Fitting a minibinder to a YCII-related domain

How does a small protein grip a surface where greasy side chains lie among charged ones? It has to cover the hydrophobic patch while giving the nearby charges a partner or access to water. That is the problem posed by a helical face of the target, a YCII-related domain-containing protein from Thiotrichales.

Target sequence: MQIHIIDIHYLATQEEIAKVRPLHRDFLDIGYNKGIFIASGPKTSNTGGIIIARGDIQEIKEFIKDDPFHTNKVAEYHFTSFDAVKHIPELANS

Starting binder, 63 residues: MTEEELDQGKVAVVRSLLNRYRRAGTEKGRRDRLRLIRFVAQKARALPPAFRRRMLRVLARFA

Predicted starting complex, target first:
């Protein structure tokens, strides 16, 4: 099963990010409902966030194009993928 | 960001995804579209009436 670490780095001030964050959170809810997002949250450094996703990387990259952080050009994204040869059973039951 | 601008932004995200799924022209795209419509319609029950009506009109165009 492919798991993807989506590393979000803010390119804008905290004020600008805060204006877009409600749209980003609604977008995240769509990703959770779709079954592709597992977990997400701000980095403890407050420099960005992390999304943990599962499934096809091309589908996930297409979906991420509609993230308000991306469309408003206030963040950049780095992807690290791995094959989850061990995982909790719940990740397989989607 | 004004409340109107925020509402318009939320509608725009949903419309863009619905368009993407419809343009795919695949059975997976159809399932993704219908799943999104169902999810947004359920969440719309908690929206202020004017915004809920706007969102539901968008969903209806893709049903």
């Amino acid at each position: 099963m492919q798991i993807h670490i989506i590393d979000i780095h803010y390119l804008a001030t905290q004020e600008e990010i805060a204006k877009v964050r409600p749209l980003h959170r609604d977008f995240l809810d769509i990703g959770y409902n779709k079954g592709i997002f597992i977990a997400s949250g701000p980095k403890t450094s407050n420099t960005g966030g992390i999304i943990i996703a599962r499934g096809d990387i091309q589908e996930i990259k297409e979906f991420i194009k509609d993230d308000p952080f991306h469309t408003n050009k206030v963040a950049e994204y780095h992807f690290t993928s791995f094959d989850a040869v061990k995982h909790i059973p719940e990740l397989a039951n989607s | 960001m004004t409340e109107e601008e925020l509402d318009q932004g939320k509608v725009a995200v949903v419309r863009s995804l619905l368009n993407r799924y419809r343009r795919a022209g695949t059975e997976k795209g159809r399932r993704d579209r219908l799943r999104l419509i169902r999810f947004v319609a359920q969440k719309a029950r908690a929206l202020p009436p004017a915004f809920r009506r706007r969102m539901l009109r968008v969903l209806a165009r893709f049903a």

The target's patch includes L23, F27, I30, F63 and P68, bordered by the acidic D26, D29, E59, E62 and D66 and the basic K34. The binder meets it mainly through helices 1 and 2. All structures here are predicted, and every effect on binding is computed from them rather than measured. Each mutant is made from and compared with the working design, meaning the best one so far.

1. Is the binder mutation Y21S a gain, a loss or neutral for binding? A large predicted loss. Y21, on helix 1, rests against target K34, and with serine there the binder has no reliable placement on the target. Serine keeps a hydroxyl but is much shorter, which suggests that the missing feature is the broad ring that lay along the lysine.

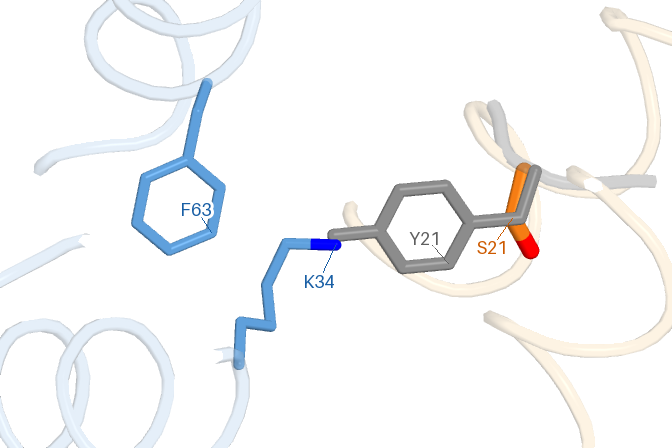
Y21S near target K34 and F63, with the old side chain in gray, the new one in orange and target residues in blue. Each close-up shows one of several predicted models, with close polar atoms joined by dashes; some don't hold up in repeat predictions, and the text doesn't count them.

2. If F39I is made, does binding to the target suffer? Yes, it is predicted to suffer badly. From helix 2, binder F39 covers target D29, I30 and N33, whereas the mutant yields no trustworthy complex. Isoleucine is also hydrophobic, so the likely difference is shape: a short, branched side chain cannot spread over the target helix as a flat ring does.

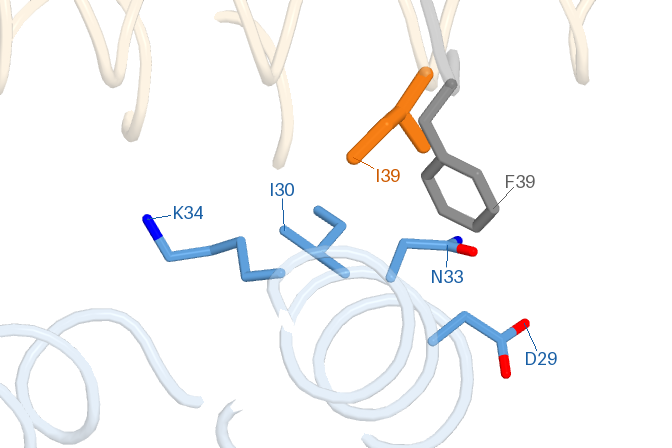
F39I with target D29, I30, N33 and K34.

3. What is the expected affinity change for R20M? A steep decrease. Binder R20 reaches from helix 1 to form salt bridges with target E62 and D66. Methionine is long and flexible too, but it has no charge to offer these acids, which probably explains why the mutant finds no convincing fit.

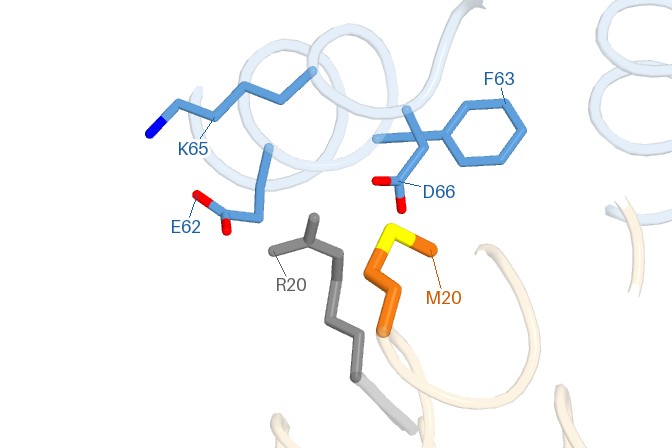
R20M with target E62, F63, K65 and D66.

4. Does the R20H mutant still hold onto the target as well as before? No, it is predicted to hold on far less well, and its position on the target becomes uncertain. Histidine is shorter than arginine and mostly uncharged at neutral pH. Taken with the methionine result, this suggests that pairing with target E62 and D66 takes a positive charge on a long side chain.

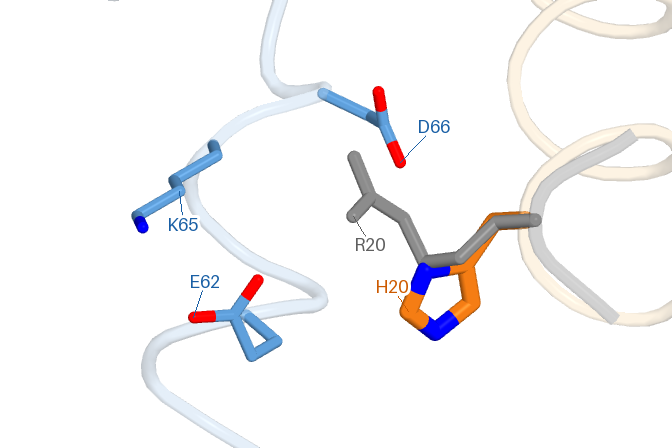
R20H with target E62, K65 and D66.

5. I need a binder at least as good as the working design. Does R35F clear that bar? No, its predicted binding falls far short. Binder R35, on helix 2, hydrogen-bonds to the backbone of target N33, and the mutant gives no dependable bound structure. Phenylalanine cannot make that bond, and a rigid, greasy ring may be poorly suited to this polar edge.

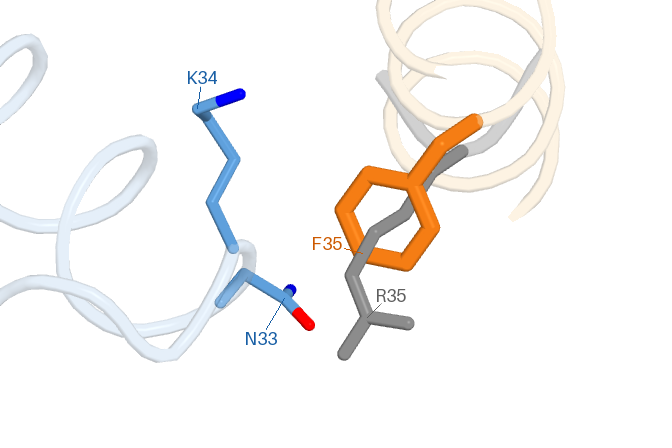
R35F beside target N33 and K34.

6. Does Y21D count as a gain, a loss or neutral? A heavy loss in predicted binding. An aspartate might seem a natural partner for target K34, which the binder's tyrosine leans on, yet no well-defined complex emerges. As with serine, the likely cost is removing the ring, and a negative charge does not appear to make up for it.

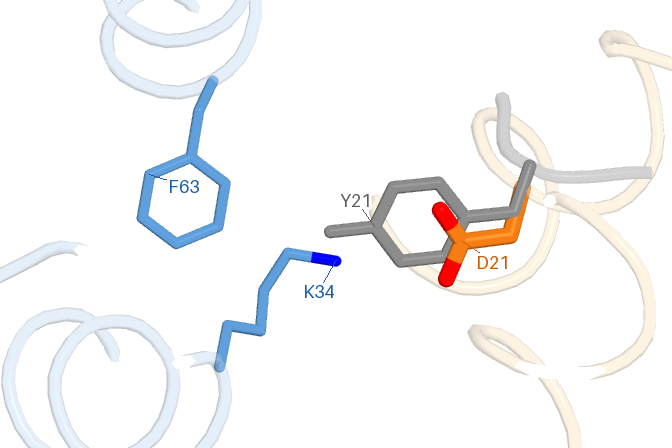
Y21D beside target K34 and F63.

7. Would binding suffer with L6F? No, it is expected to hold steady. Binder L6, early in helix 1, touches target P22 and L23, while phenylalanine touches only L23. This end of the interface seems able to take a larger side chain without profiting from it, and the working design keeps leucine.

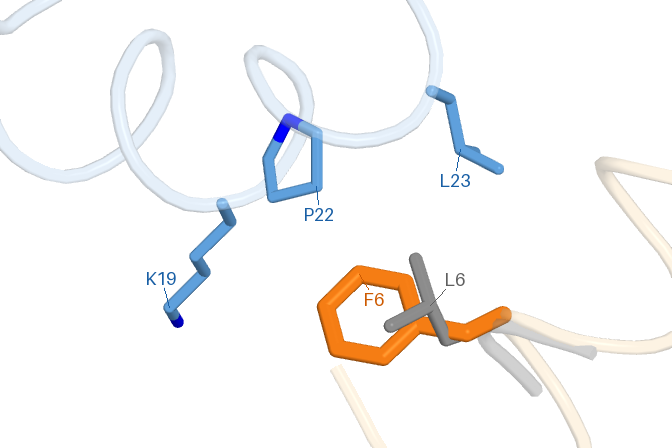
L6F with target K19, P22 and L23.

8. How is affinity expected to change with L17A? It drops sharply. On helix 1, binder L17 nestles against target I30, F63 and D66, but alanine reaches only I30, and binder F39 loses its own contact with I30. Elsewhere, binder V13 meets target D26, binder R20 bonds to the backbone of target E62, and binder D32 is no longer close to target E59. These adjustments apparently cannot offset a gap in the hydrophobic center.

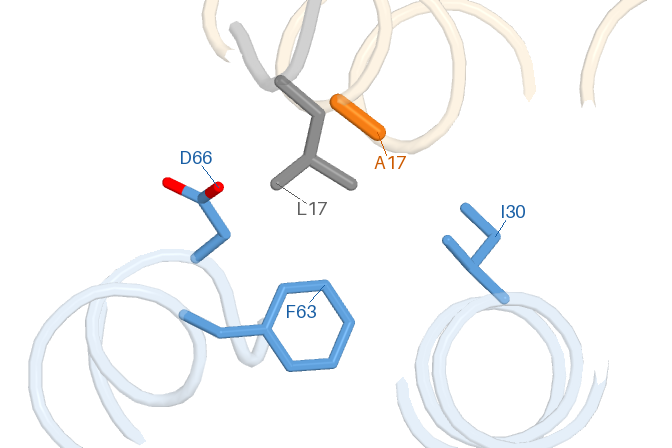
L17A with target I30, F63 and D66.

9. Does L17D grip the target as well as the working design does? No, its modelled grip is much weaker, and the binder cannot be placed with any certainty. Aspartate would put a negative charge where leucine meets the target's nonpolar I30 and F63 and acidic D66. Both burial of that charge and repulsion are plausible penalties.

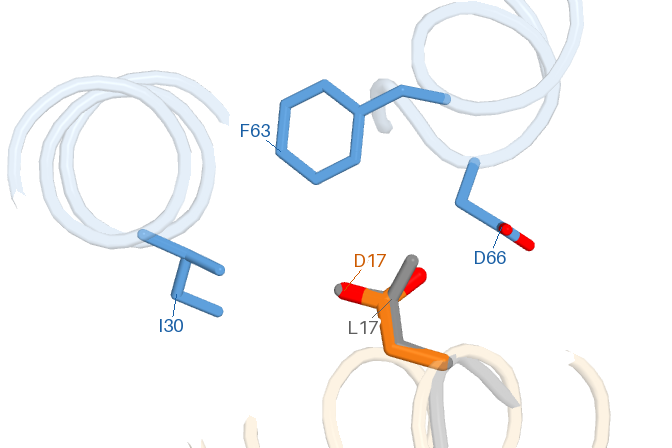
L17D laid onto the working design's pose, with target I30, F63 and D66.

10. Does L6M meet the standard set by the working design? Yes, it roughly matches it in predicted binding. Methionine preserves leucine's contacts with target P22 and L23, as suits a flexible hydrophobic residue of similar size, although binder M1 no longer touches L23. With no clear advantage, the mutation is not carried forward.

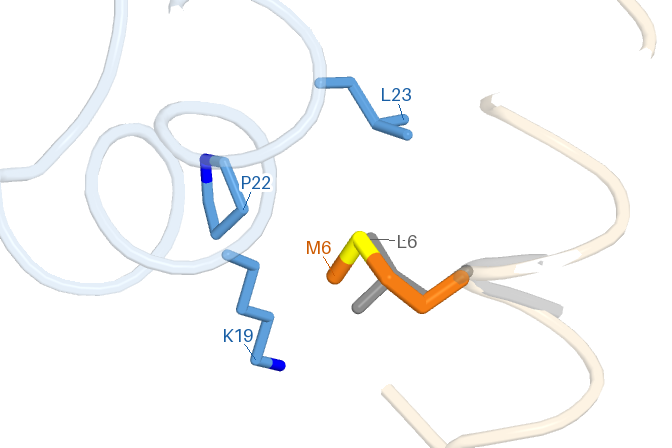
L6M with target K19, P22 and L23.

11. If K43H is introduced, does binding suffer? Yes, severely, according to the prediction. Binder K43, on helix 2, forms a salt bridge with target D29, and the histidine mutant has no clear binding arrangement. A shorter, mostly neutral ring is probably a poor partner for that acid, though the lost bridge may not be the whole explanation.

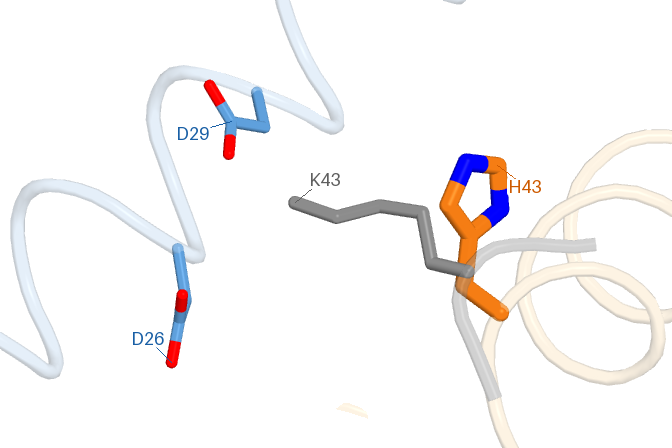
K43H beside target D26 and D29.

12. What change in affinity is expected from D32G? A large decrease. Binder D32 pairs with target K34 while lying near the like charge of target E59. Glycine removes both the attraction and the possible repulsion, and no credible complex results. It may also loosen helix 2, and this mutant cannot separate that effect from the loss of the salt bridge.

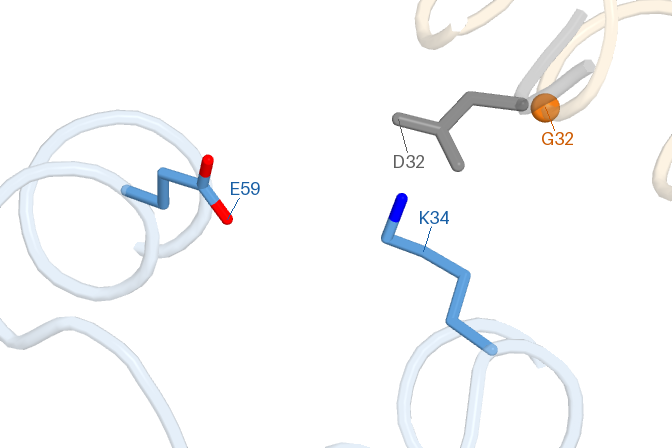
D32G beside target K34 and E59.

13. Does the Y21F mutant hold onto the target as well as before? Yes, and it is predicted to hold even better. The ring keeps its contact with target K34 and now meets target F63 too. Nearby, binder R20 settles against target E62 and hydrogen-bonds to its backbone, while binder M1 loses touch with target L23. Removing the hydroxyl plausibly lets the ring sit more comfortably in the hydrophobic patch. Y21F joins the working design.

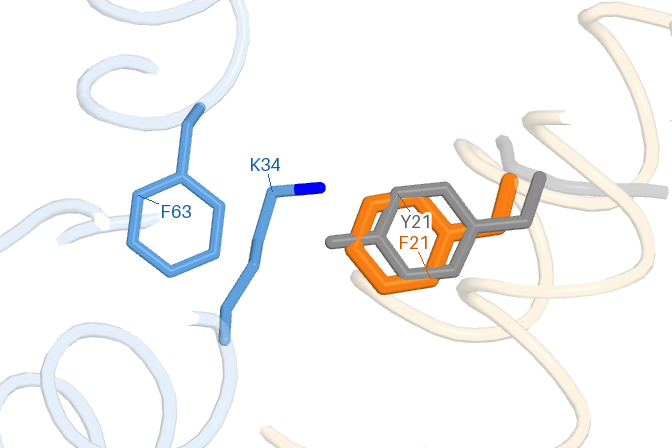
Y21F beside target K34 and F63.

14. I need at least the binding of this new working design. Does V13M clear that bar? Yes, and the prediction has it surpassing it. Binder V13, on helix 1, touches target F27 and P68, and methionine keeps these while extending to D26. Binder M1 also gains contact with target K19 and L23, and binder R35 comes to rest against target N33. The broader packing seems to outweigh the loss of the salt bridge from binder K43 to target D29, so that bridge is evidently not always essential. V13M is carried forward.

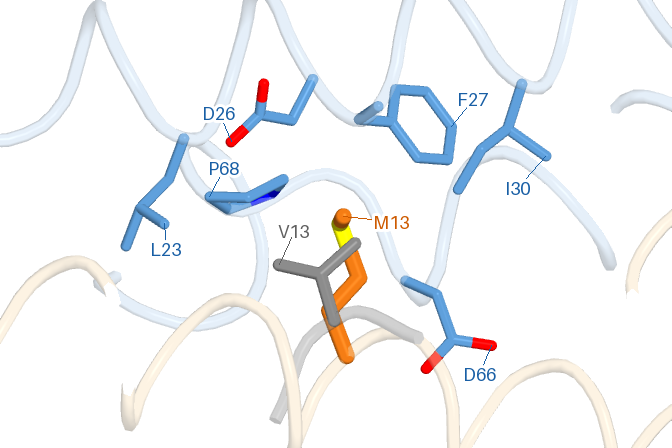
V13M with target L23, D26, F27, I30, D66 and P68.

15. Is L6R best labelled a gain, a loss or neutral? Neutral, in predicted binding. Arginine keeps the contact with target P22, gives up the one with L23 and forms a salt bridge with D26. An exposed ion pair competes with water, so it may be worth only about as much as the packing it replaces. Leucine stays.

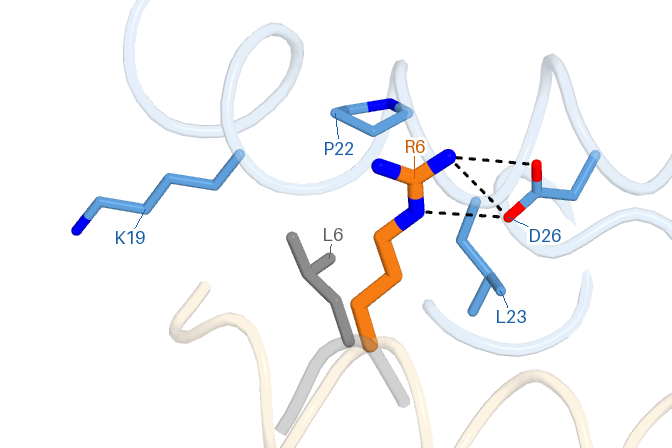
L6R with target K19, P22, L23 and D26.

16. Would R35Q make binding suffer? No, modelled binding holds steady. Glutamine no longer lies against target N33 as arginine does, but it retains the hydrogen bond to that residue's backbone. This suggests that the bond matters more here than the positive charge. The working design keeps arginine.

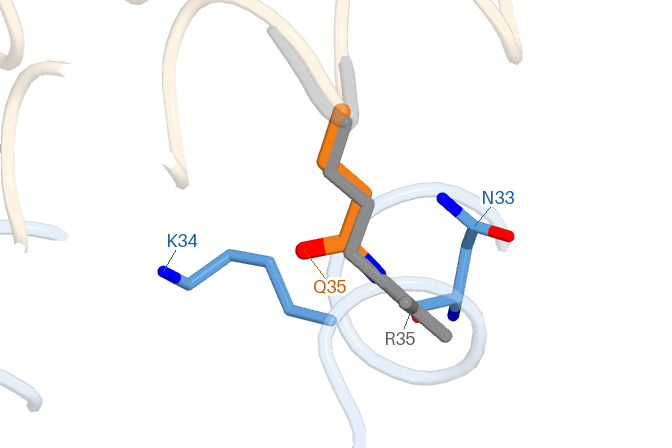
R35Q beside target N33 and K34.

17. What is the expected affinity change for F51Q? An increase. Binder position 51 lies on helix 3, where neither phenylalanine nor glutamine makes lasting contact with the target, so direct contacts do not explain the result. The salt bridge from binder K43 to target D29 returns, which could reflect an indirect effect on how the binder's helices sit. F51Q enters the working design.

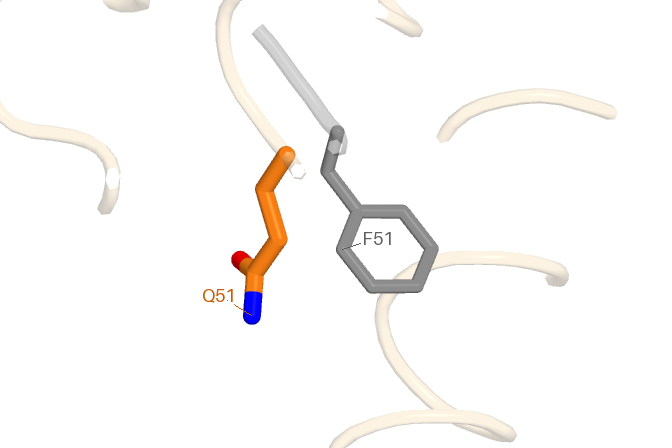
F51Q, with no target residue close enough to be drawn.

18. With L17I, does the binder hold on as well as before? Yes, about as well, by prediction. Isoleucine keeps the contacts with target I30, F63 and D66 and adds F27, while binder F21 loses contact with target F63. Unlike alanine and aspartate, it preserves hydrophobic bulk, which appears to be what this position needs. The mutation is not adopted.

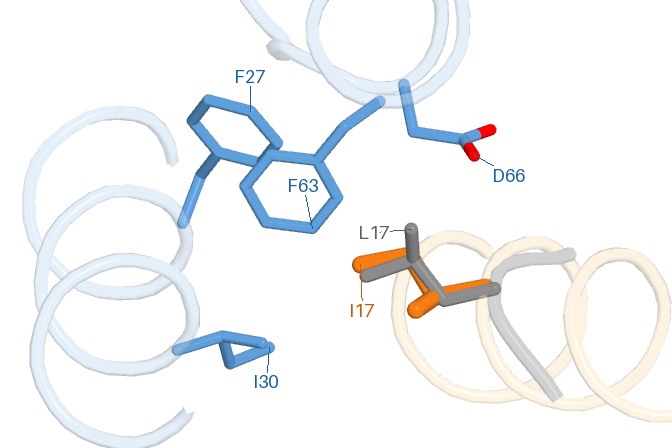
L17I with target F27, I30, F63 and D66.

19. If the working design sets the bar, does R35E reach it? Yes, its computed binding is about equal. Arginine lies against target N33 and bonds to its backbone, whereas glutamate simply makes a hydrogen bond to N33. Since even reversing the charge is tolerated, the position seems to call mainly for a polar partner for N33. Arginine is retained.

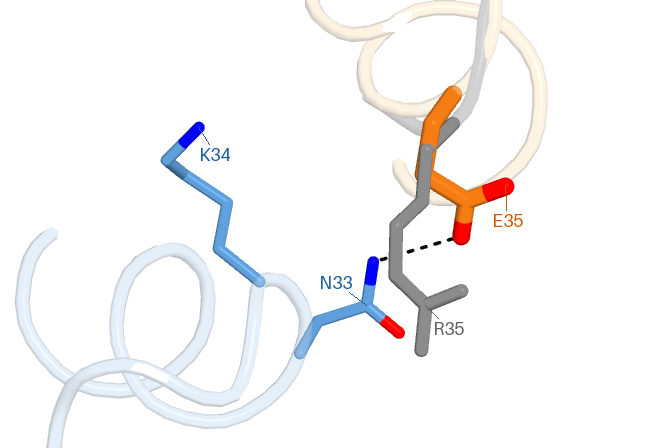
R35E beside target N33 and K34.

Which design comes out best overall? It is the one combining Y21F, V13M and F51Q. Its predicted binding is far better than that of the starting design, and its interface is modelled with confidence.

Final binder sequence: MTEEELDQGKVAMVRSLLNRFRRAGTEKGRRDRLRLIRFVAQKARALPPAQRRRMLRVLARFA

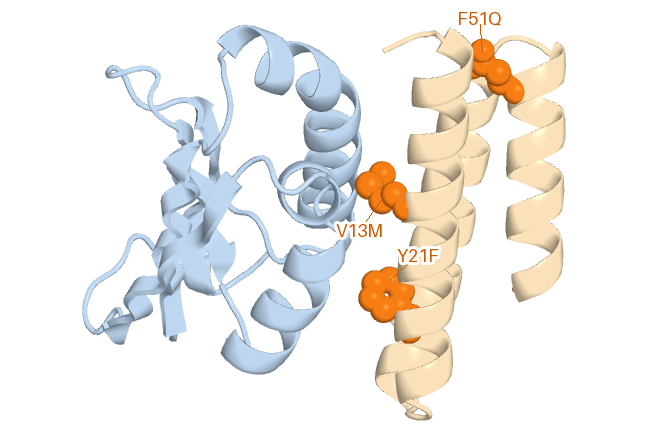
The whole final complex, with the target in pale blue, the binder in pale orange and the side chains changed by V13M, Y21F and F51Q as orange spheres.

So what does this target want from a binder? The predictions favor a well-filled hydrophobic center. On binder helix 1, that means methionine over valine at 13, reaching target D26, F27 and P68, and leucine or isoleucine at 17, against target I30 and F63. Position 21 calls for an aromatic ring beside target K34 and F63, with phenylalanine preferred to tyrosine. On helix 2, phenylalanine at 39 covers target D29, I30 and N33, and isoleucine is no substitute.

Around that center, the predictions favor keeping binder R20 for target E62 and D66, binder D32 for target K34, and binder K43 near target D29. Binder position 35 accepts arginine, glutamine or glutamate, each hydrogen-bonding to target N33, and position 6 accepts leucine, phenylalanine, methionine or arginine. Away from the interface, glutamine is favored over phenylalanine at 51, for reasons that remain unclear. The changes to avoid, by these predictions, are small or acidic side chains at 17 and 21, phenylalanine at 35, and swapping the charged residues at 20, 32 and 43 for largely uncharged ones like those tried here.